Designing an antibody Fv against a bacterial DUF4160 domain-containing protein

Target, a bacterial DUF4160 domain-containing protein: MPTVAIINGIRVEFYFDEDPPPHFHARYAEFIAQIEIERLVIVKGSLPNPQLRMVQEWASSRREQLRAAWEACASGSNPGRIP

Starting Fv, numbered sequentially along each chain: VH: EVQLVQSGAEVKKPGASVKVSCKASGYTFTRGRMYWVRQAPGQGLEWIGEINPNDGETNFNEKFKSRATLTVDTSTSTAYLELSSLRSEDTAVYYCARRGSRSYWGQGTLVTVSS VL: DIQMTQSPSSLSASVGDRVTITCKASQNVYFFLAWFQQKPGKAPKGLIRSADDLESGVPSRFSGSGSGTDFTLTISSLQPEDFATYYCQQEESLPWTFGQGTKVEIK

Modelled complex:
């Protein structure tokens, strides 16, 4: 669904109609992980450790934008890009 | 409590159109997509399309794209499916559905297309 | 389109039996797989989302497992009210396709 960022081949996506707690998906090759925005931990799926660390580092300074993207998708709106 | 209440059964001739309504209550109508699914007698489920009530954005199963129209009326919290150029194989029960922490489905609307 | 193939097409089991239904996707759907129950003359009812997340109000005897292309719905101890047809649906790629259904009959 909406892609908000691509980080060294890792696609950060938000999905519509998903349940709390707020989360995003990180897709890399055959891997996908559901990552909780506030804690930056995997809730479902998996990523290789290097990619997980890259995503966590990228996301750690962008929680506010990630929260906004979650709320946009909860309202059915496209969230836009997160630089 | 969330409810999806659909319009009543319809009998149509081939070539006609049908418009099925789905009135939502018990939640903020603009939060979450409305899905449409049909089931021909004795058959499985087939996804038709979906609409975002907030901005009217739609996605369709390609099979229906040329004949299906999805709309919403946010003032009445009602979603609509219109299917045109009806054929006998369009005879089915049509459902609206909403996904979220719990799935909710309308009771279904039987549309019968016969000459 | 991603094809979803369920096995078996139908089965008969006794109350108390463990019932297992499988669903295979024609390509990787990761964990984006839902299960539904439908009784005759009724709308479908959601059971499981994201392969193994039970929907609110669904009895704990229902469970889901799997990822990628192979998924399983399990009813640990079949009850009389579980007589129904079960459908899987993938939610990875449009159109959101359903399996053909598995009818569970009670002996």

Nothing here was tested at the bench; all structures and effects on binding are a model's predictions.

The first round tried heavy-chain Arg33Asn in CDR-H1. The starting design could not be placed reliably on the target, so the arginine had no assignable contacts. The variant came out behind in the prediction. Its placement was also uncertain, leaving no structural explanation.

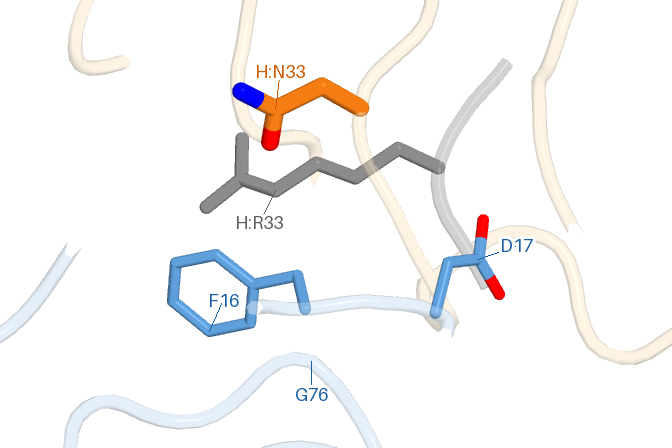
Heavy-chain Arg33Asn with target Phe16, Asp17 and Gly76, showing the old side chain in gray, the new in orange and target residues in blue. Throughout, dashed lines are the polar contacts of just the one model drawn; a bond that most other predictions lack is treated as absent in the text.

Round two made light-chain Glu92Tyr in CDR-L3, where the glutamate's partners were likewise unknown. The model rated this variant less likely to bind. Trading an acid for an aromatic ring left the binding mode unresolved, and the starting design remained the current lead.

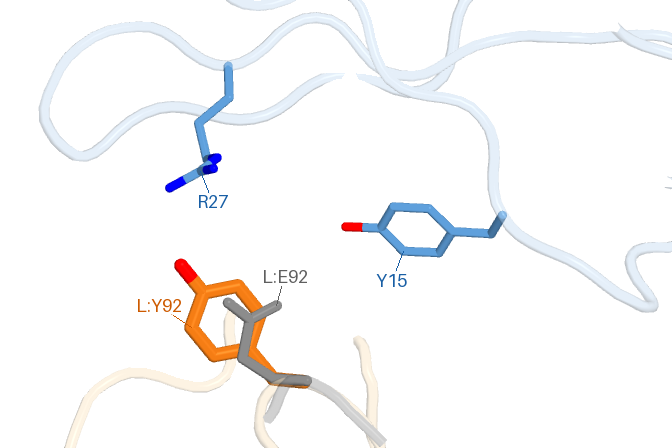
Light-chain Glu92Tyr with target Tyr15 and Arg27.

Next came light-chain Phe31Tyr, adding a hydroxyl to a CDR-L1 ring with no established contacts. The substitution was computed to be favorable and was kept. A well-defined complex emerged, with the tyrosine lying against target His25, Ile32, Lys44 and Gly45 and hydrogen-bonding to His25 and the Gln34 backbone. The hydroxyl probably fixed the ring in one position against this strand surface.

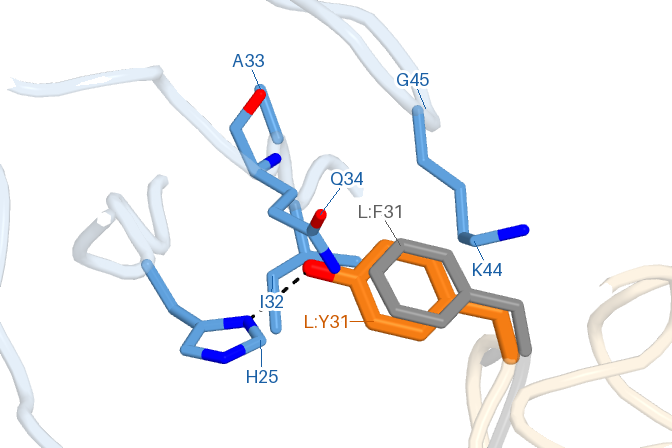
Light-chain Phe31Tyr with target His25, Ile32, Gln34, Lys44 and Gly45.

Round four combined heavy-chain Arg33Tyr with light-chain Phe32Val and Asp52Asn. The arginine had rested on target Phe16 and made a backbone hydrogen bond to Asp17. The phenylalanine had covered target Tyr15, His25 and Ile32, and the CDR-L2 aspartate had paired with target Lys44. Against the current lead, the combination fell far behind in the prediction. The model could no longer place it confidently. Lost ring packing and lost charge were both plausible causes, but could not be separated.

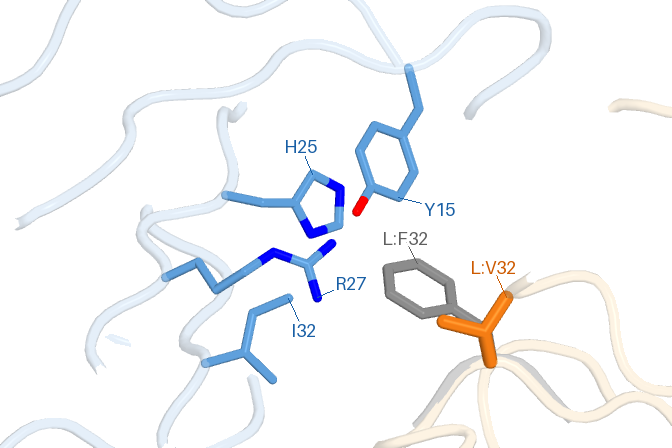
Light-chain Phe32Val, laid onto the earlier design's pose, with target Tyr15, His25, Arg27 and Ile32.

Round five introduced light-chain Tyr30Gly, Tyr31Ala and Asp53Glu. Tyr30 had lain against target Arg27, Glu30 and Ile32, Tyr31 had occupied its site by target His25, and Asp53 had formed a salt bridge with target Lys44. By the model, this variant was much less likely to bind. It had no dependable pose. Stripping out adjacent rings seemed a likelier cause than lengthening an acid, though no substitution was isolated.

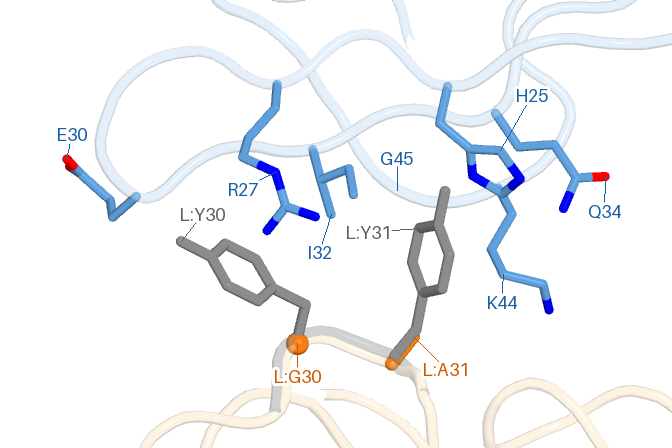
Light-chain Tyr30Gly and Tyr31Ala, laid onto the earlier design's pose, with target His25, Arg27, Glu30, Ile32 and Lys44.

Heavy-chain Arg33Tyr was then tried alone, replacing the arginine beside target Phe16 and Asp17. It was computed to be unfavorable. The tyrosine preserved those contacts, although nearby heavy-chain Arg31 lost touch with target Ala74. Since asparagine had also fared worse here, a long positive side chain may suit this acidic target loop.

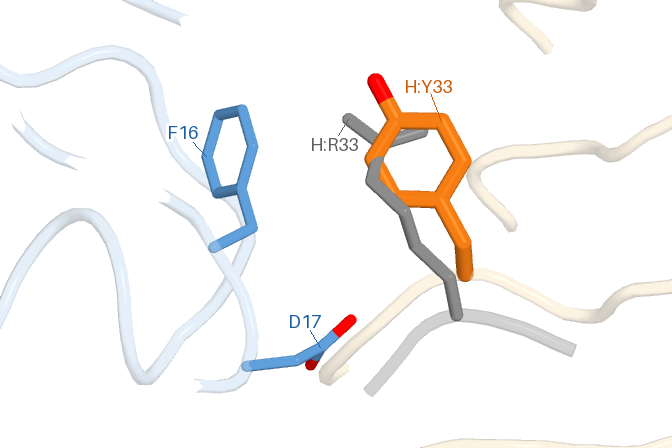
Heavy-chain Arg33Tyr with target Phe16 and Asp17.

Round seven made light-chain Phe32Gly, removing the ring that sat on target Tyr15, His25 and Ile32. The design came out far behind in the prediction. This substitution alone left the pose uncertain, suggesting that the ring was an anchor, though glycine may also have loosened the loop.

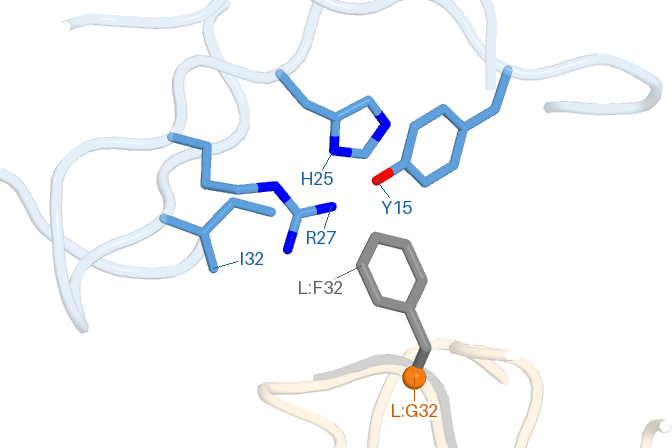
Light-chain Phe32Gly, laid onto the earlier design's pose, with target Tyr15, His25, Arg27 and Ile32.

In round eight, light-chain Glu91Gln altered a CDR-L3 residue with no persistent target contact. The model judged the variant more likely to bind, and it became the current lead. The glutamine settled against target Tyr15 and made a backbone hydrogen bond to it. Heavy-chain Arg33 and Glu57 gained hydrogen bonds to the target's Gly76 backbone and Asn78, respectively, and heavy-chain Arg99 met target Tyr15, while packing on target Ala74 and Lys44 thinned. Removing a negative charge probably eased the approach to the acidic loop following Tyr15.

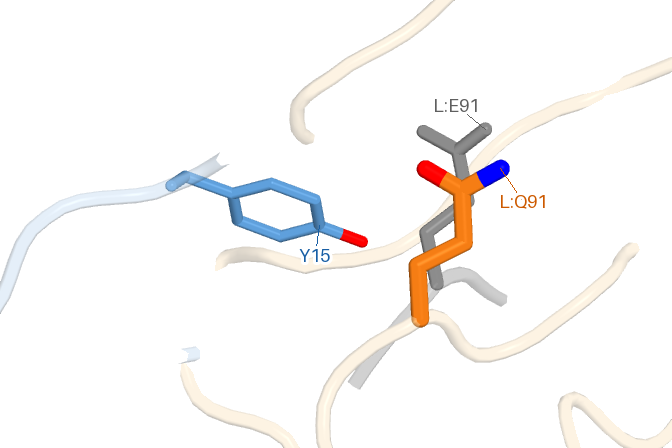
Light-chain Glu91Gln with target Tyr15.

Round nine joined heavy-chain Gly32Lys and Asn54Leu with light-chain Phe32Gln. The glycine had only grazed target Asp17, Ser75 and Gly76, and the CDR-H2 asparagine had brushed Ser77. The phenylalanine now covered target Met1, Tyr15, His25 and Ile32. Together the substitutions were computed to be unfavorable. The lysine made little contact, the leucine leaned on target Gly76 and Ser77, and the glutamine hydrogen-bonded to target Tyr15 but packed against nothing else. The heavy-chain contacts gained in round eight disappeared. A polar bond may have been poor compensation for the ring, but the heavy-chain substitutions could also have contributed.

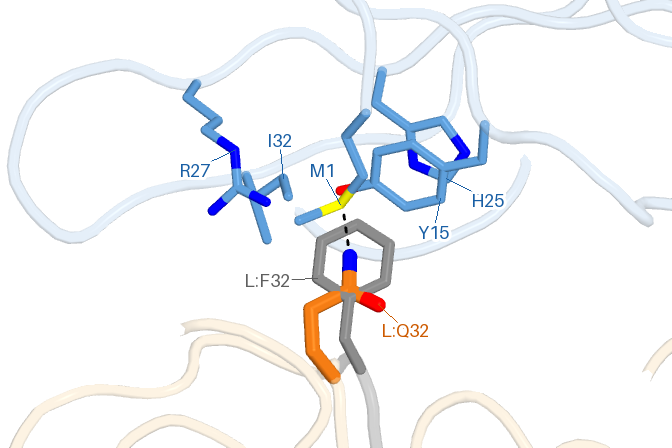
Light-chain Phe32Gln with target Met1, Tyr15, His25 and Ile32.

Round ten tested light-chain Ser50Met in CDR-L2, where the serine had offered only a backbone hydrogen bond to target Lys44. Methionine came out ahead in the prediction and was carried forward. It kept that bond and reached across target Tyr15, Glu18 and Lys44, apparently filling space that serine left empty. New hydrogen bonds also linked heavy-chain Ser101 to target Asp19 and light-chain Gln91 to target Tyr15.

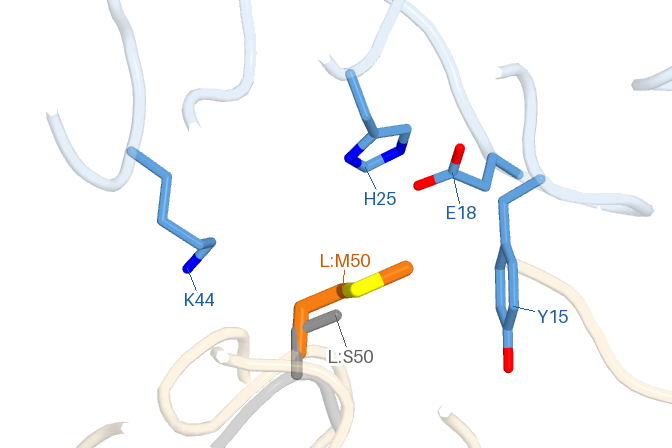
Light-chain Ser50Met with target Tyr15, Glu18, His25 and Lys44.

Light-chain Tyr31Phe followed, taking the hydroxyl from the residue bonded to target His25 and the Gln34 backbone. This reversal made the design less likely to bind, by the model. Phenylalanine still packed against target His25, Ile32, Lys44 and Gly45, but the hydrogen bonds were gone, supporting a role for the hydroxyl itself.

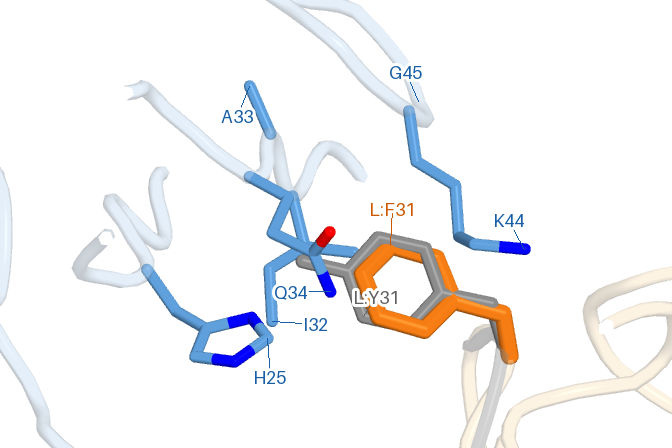
Light-chain Tyr31Phe with target His25, Ile32, Gln34, Lys44 and Gly45.

Round twelve combined heavy-chain Arg31Lys with light-chain Arg49Lys and Glu55Leu. Arg31 had touched target Ser75, framework Arg49 had formed a salt bridge with target Asp19, and Glu55 in CDR-L2 had no lasting partner. The set was computed to be favorable, and all three substitutions entered the current lead. Each lysine kept its predecessor's contact, the leucine found no steady partner, and heavy-chain Ser101 lost a hydrogen bond to target Asp19. The contacts did not explain the gain, and no single substitution could be credited.

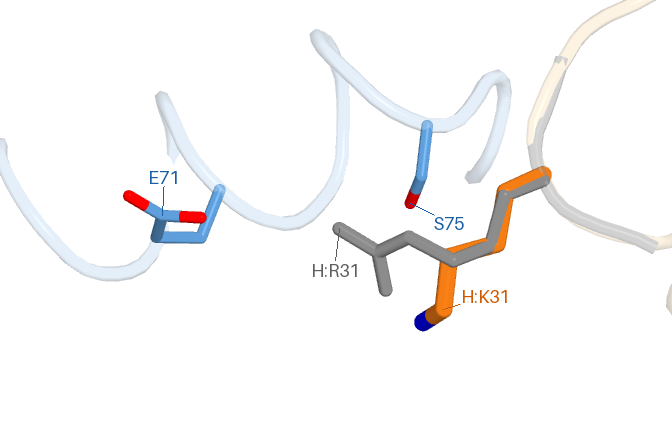
Heavy-chain Arg31Lys with target Glu71 and Ser75.

Round thirteen made light-chain Tyr31Leu, replacing the ring that spanned target His25, Ile32, Ala33, Lys44 and Gly45 and bonded to His25 and the Gln34 backbone. The prediction put it far behind. Leucine reached only target Ile32 and Lys44, without hydrogen bonds, and light-chain Met50 lost its packing on target Tyr15 and Lys44. The site seemed to need a flat ring with a polar tip, beyond mere hydrophobicity.

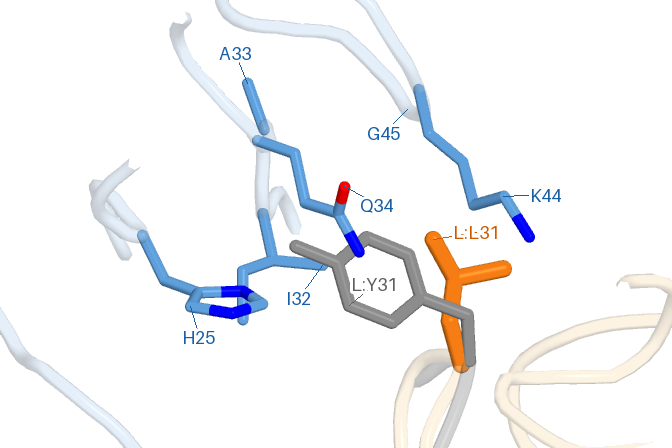
Light-chain Tyr31Leu with target His25, Ile32, Ala33, Gln34 and Lys44.

Round fourteen brought heavy-chain Lys31Arg together with light-chain Tyr30Val and Asp53Thr. The lysine had touched target Ser75, and the aspartate had paired with target Lys44. The tyrosine had covered target Arg27, Glu30, Phe31 and Ile32 while bonding to the Ala29 backbone. The variant was computed to be strongly unfavorable. Valine retained only target Ile32, threonine scarcely reached target Lys44, and several heavy-chain contacts vanished. New interactions, from heavy-chain Arg31 to target Glu71 and heavy-chain Tyr35 to target Asp17, evidently did not offset the losses.

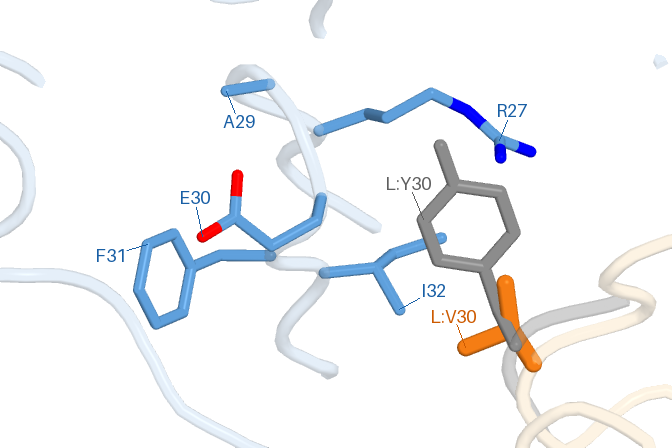
Light-chain Tyr30Val with target Arg27, Ala29, Glu30, Phe31 and Ile32.

Round fifteen tried heavy-chain Arg33Tyr and Asn52Ser with light-chain Tyr30Phe. The arginine had engaged target Phe16, Asp17 and Gly76, the CDR-H2 asparagine had bonded to the target's Gly76 backbone and Ser77, and the tyrosine had held its site beside target Ala29. Binding was much less likely, according to the model. The new tyrosine lost target Gly76, the serine lost target Ser77, and the phenylalanine lost target Ala29 and Phe31. Heavy-chain Asn54 picked up target Ser77, but bonds to target Ser75 and Asn78 broke. The hydrogen-bond network probably weakened in several places, and Arg33Tyr had already been unfavorable alone.

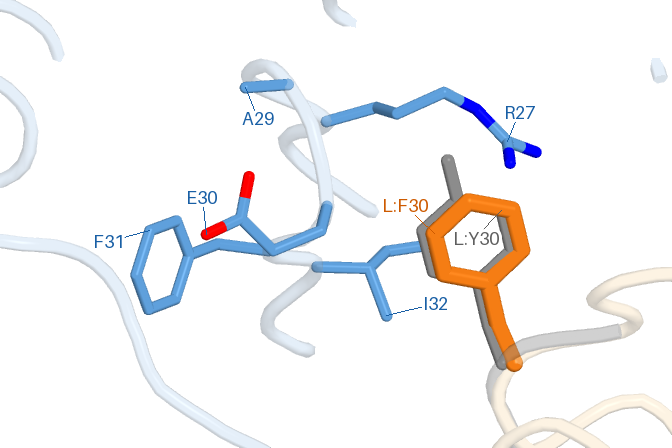
Light-chain Tyr30Phe with target Arg27, Ala29, Glu30, Phe31 and Ile32.

Round sixteen made light-chain Phe32Tyr, at the ring lying on target Met1, Tyr15, His25 and Ile32. It came out about level in the prediction and was not adopted. The tyrosine kept that packing and added a hydrogen bond to target Glu13, while neighboring contacts shifted slightly. The ring seemed to do the work here, with the new bond perhaps only repaying the hydroxyl's loss of water.

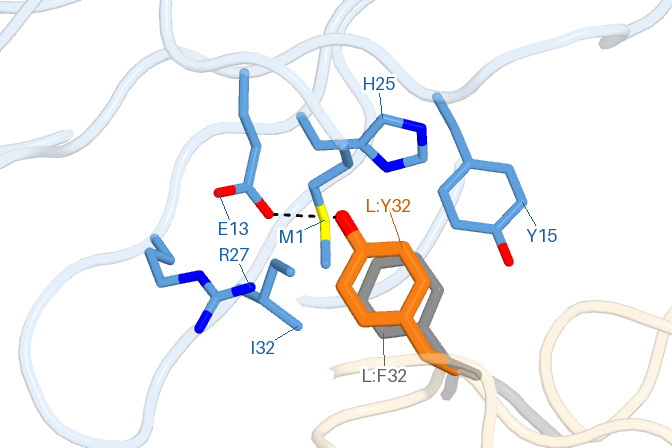
Light-chain Phe32Tyr with target Met1, Glu13, Tyr15, His25 and Ile32.

The best design overall was that of round twelve, carrying heavy-chain Arg31Lys and light-chain Phe31Tyr, Arg49Lys, Ser50Met, Glu55Leu and Glu91Gln. It came out far ahead of the start in the prediction, with a confidently modelled interface.

Final Fv: VH: EVQLVQSGAEVKKPGASVKVSCKASGYTFTKGRMYWVRQAPGQGLEWIGEINPNDGETNFNEKFKSRATLTVDTSTSTAYLELSSLRSEDTAVYYCARRGSRSYWGQGTLVTVSS VL: DIQMTQSPSSLSASVGDRVTITCKASQNVYYFLAWFQQKPGKAPKGLIKMADDLLSGVPSRFSGSGSGTDFTLTISSLQPEDFATYYCQQQESLPWTFGQGTKVEIK

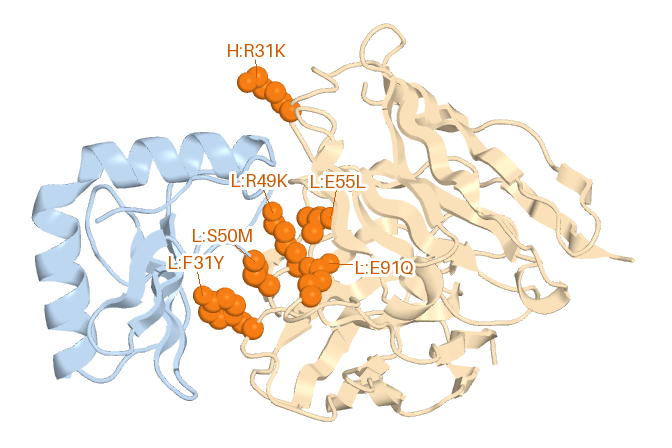
The final complex, with the target pale blue, the binder pale orange and side chains that differ from the start as orange spheres.

The predictions favor aromatic CDR-L1 residues across the target surface around Tyr15, His25 and Ile32. Light-chain position 31 wants tyrosine, and position 32 phenylalanine or tyrosine. Tyrosine also appears preferred at light-chain 30, although it was only changed in combinations. Near target Tyr15, the model prefers methionine to serine at light-chain 50 and neutral glutamine to glutamate at 91.

Around that core, the modelled charges are complementary. Light-chain Asp52 and Asp53 meet target Lys44, light-chain Glu92 meets target Arg27, and heavy-chain Arg99 and light-chain Lys49 meet target Asp17 and Asp19, respectively. Heavy-chain Gly32, Arg33, Asn52 and Glu57 hydrogen-bond along target Ser75 to Asn78. Most of these positions were not tested singly, so their individual importance is less certain. The predictions argue against shrinking the CDR-L1 rings, dropping the light-chain Tyr31 hydroxyl, or replacing heavy-chain Arg33 or light-chain Glu92 with the neutral residues tried.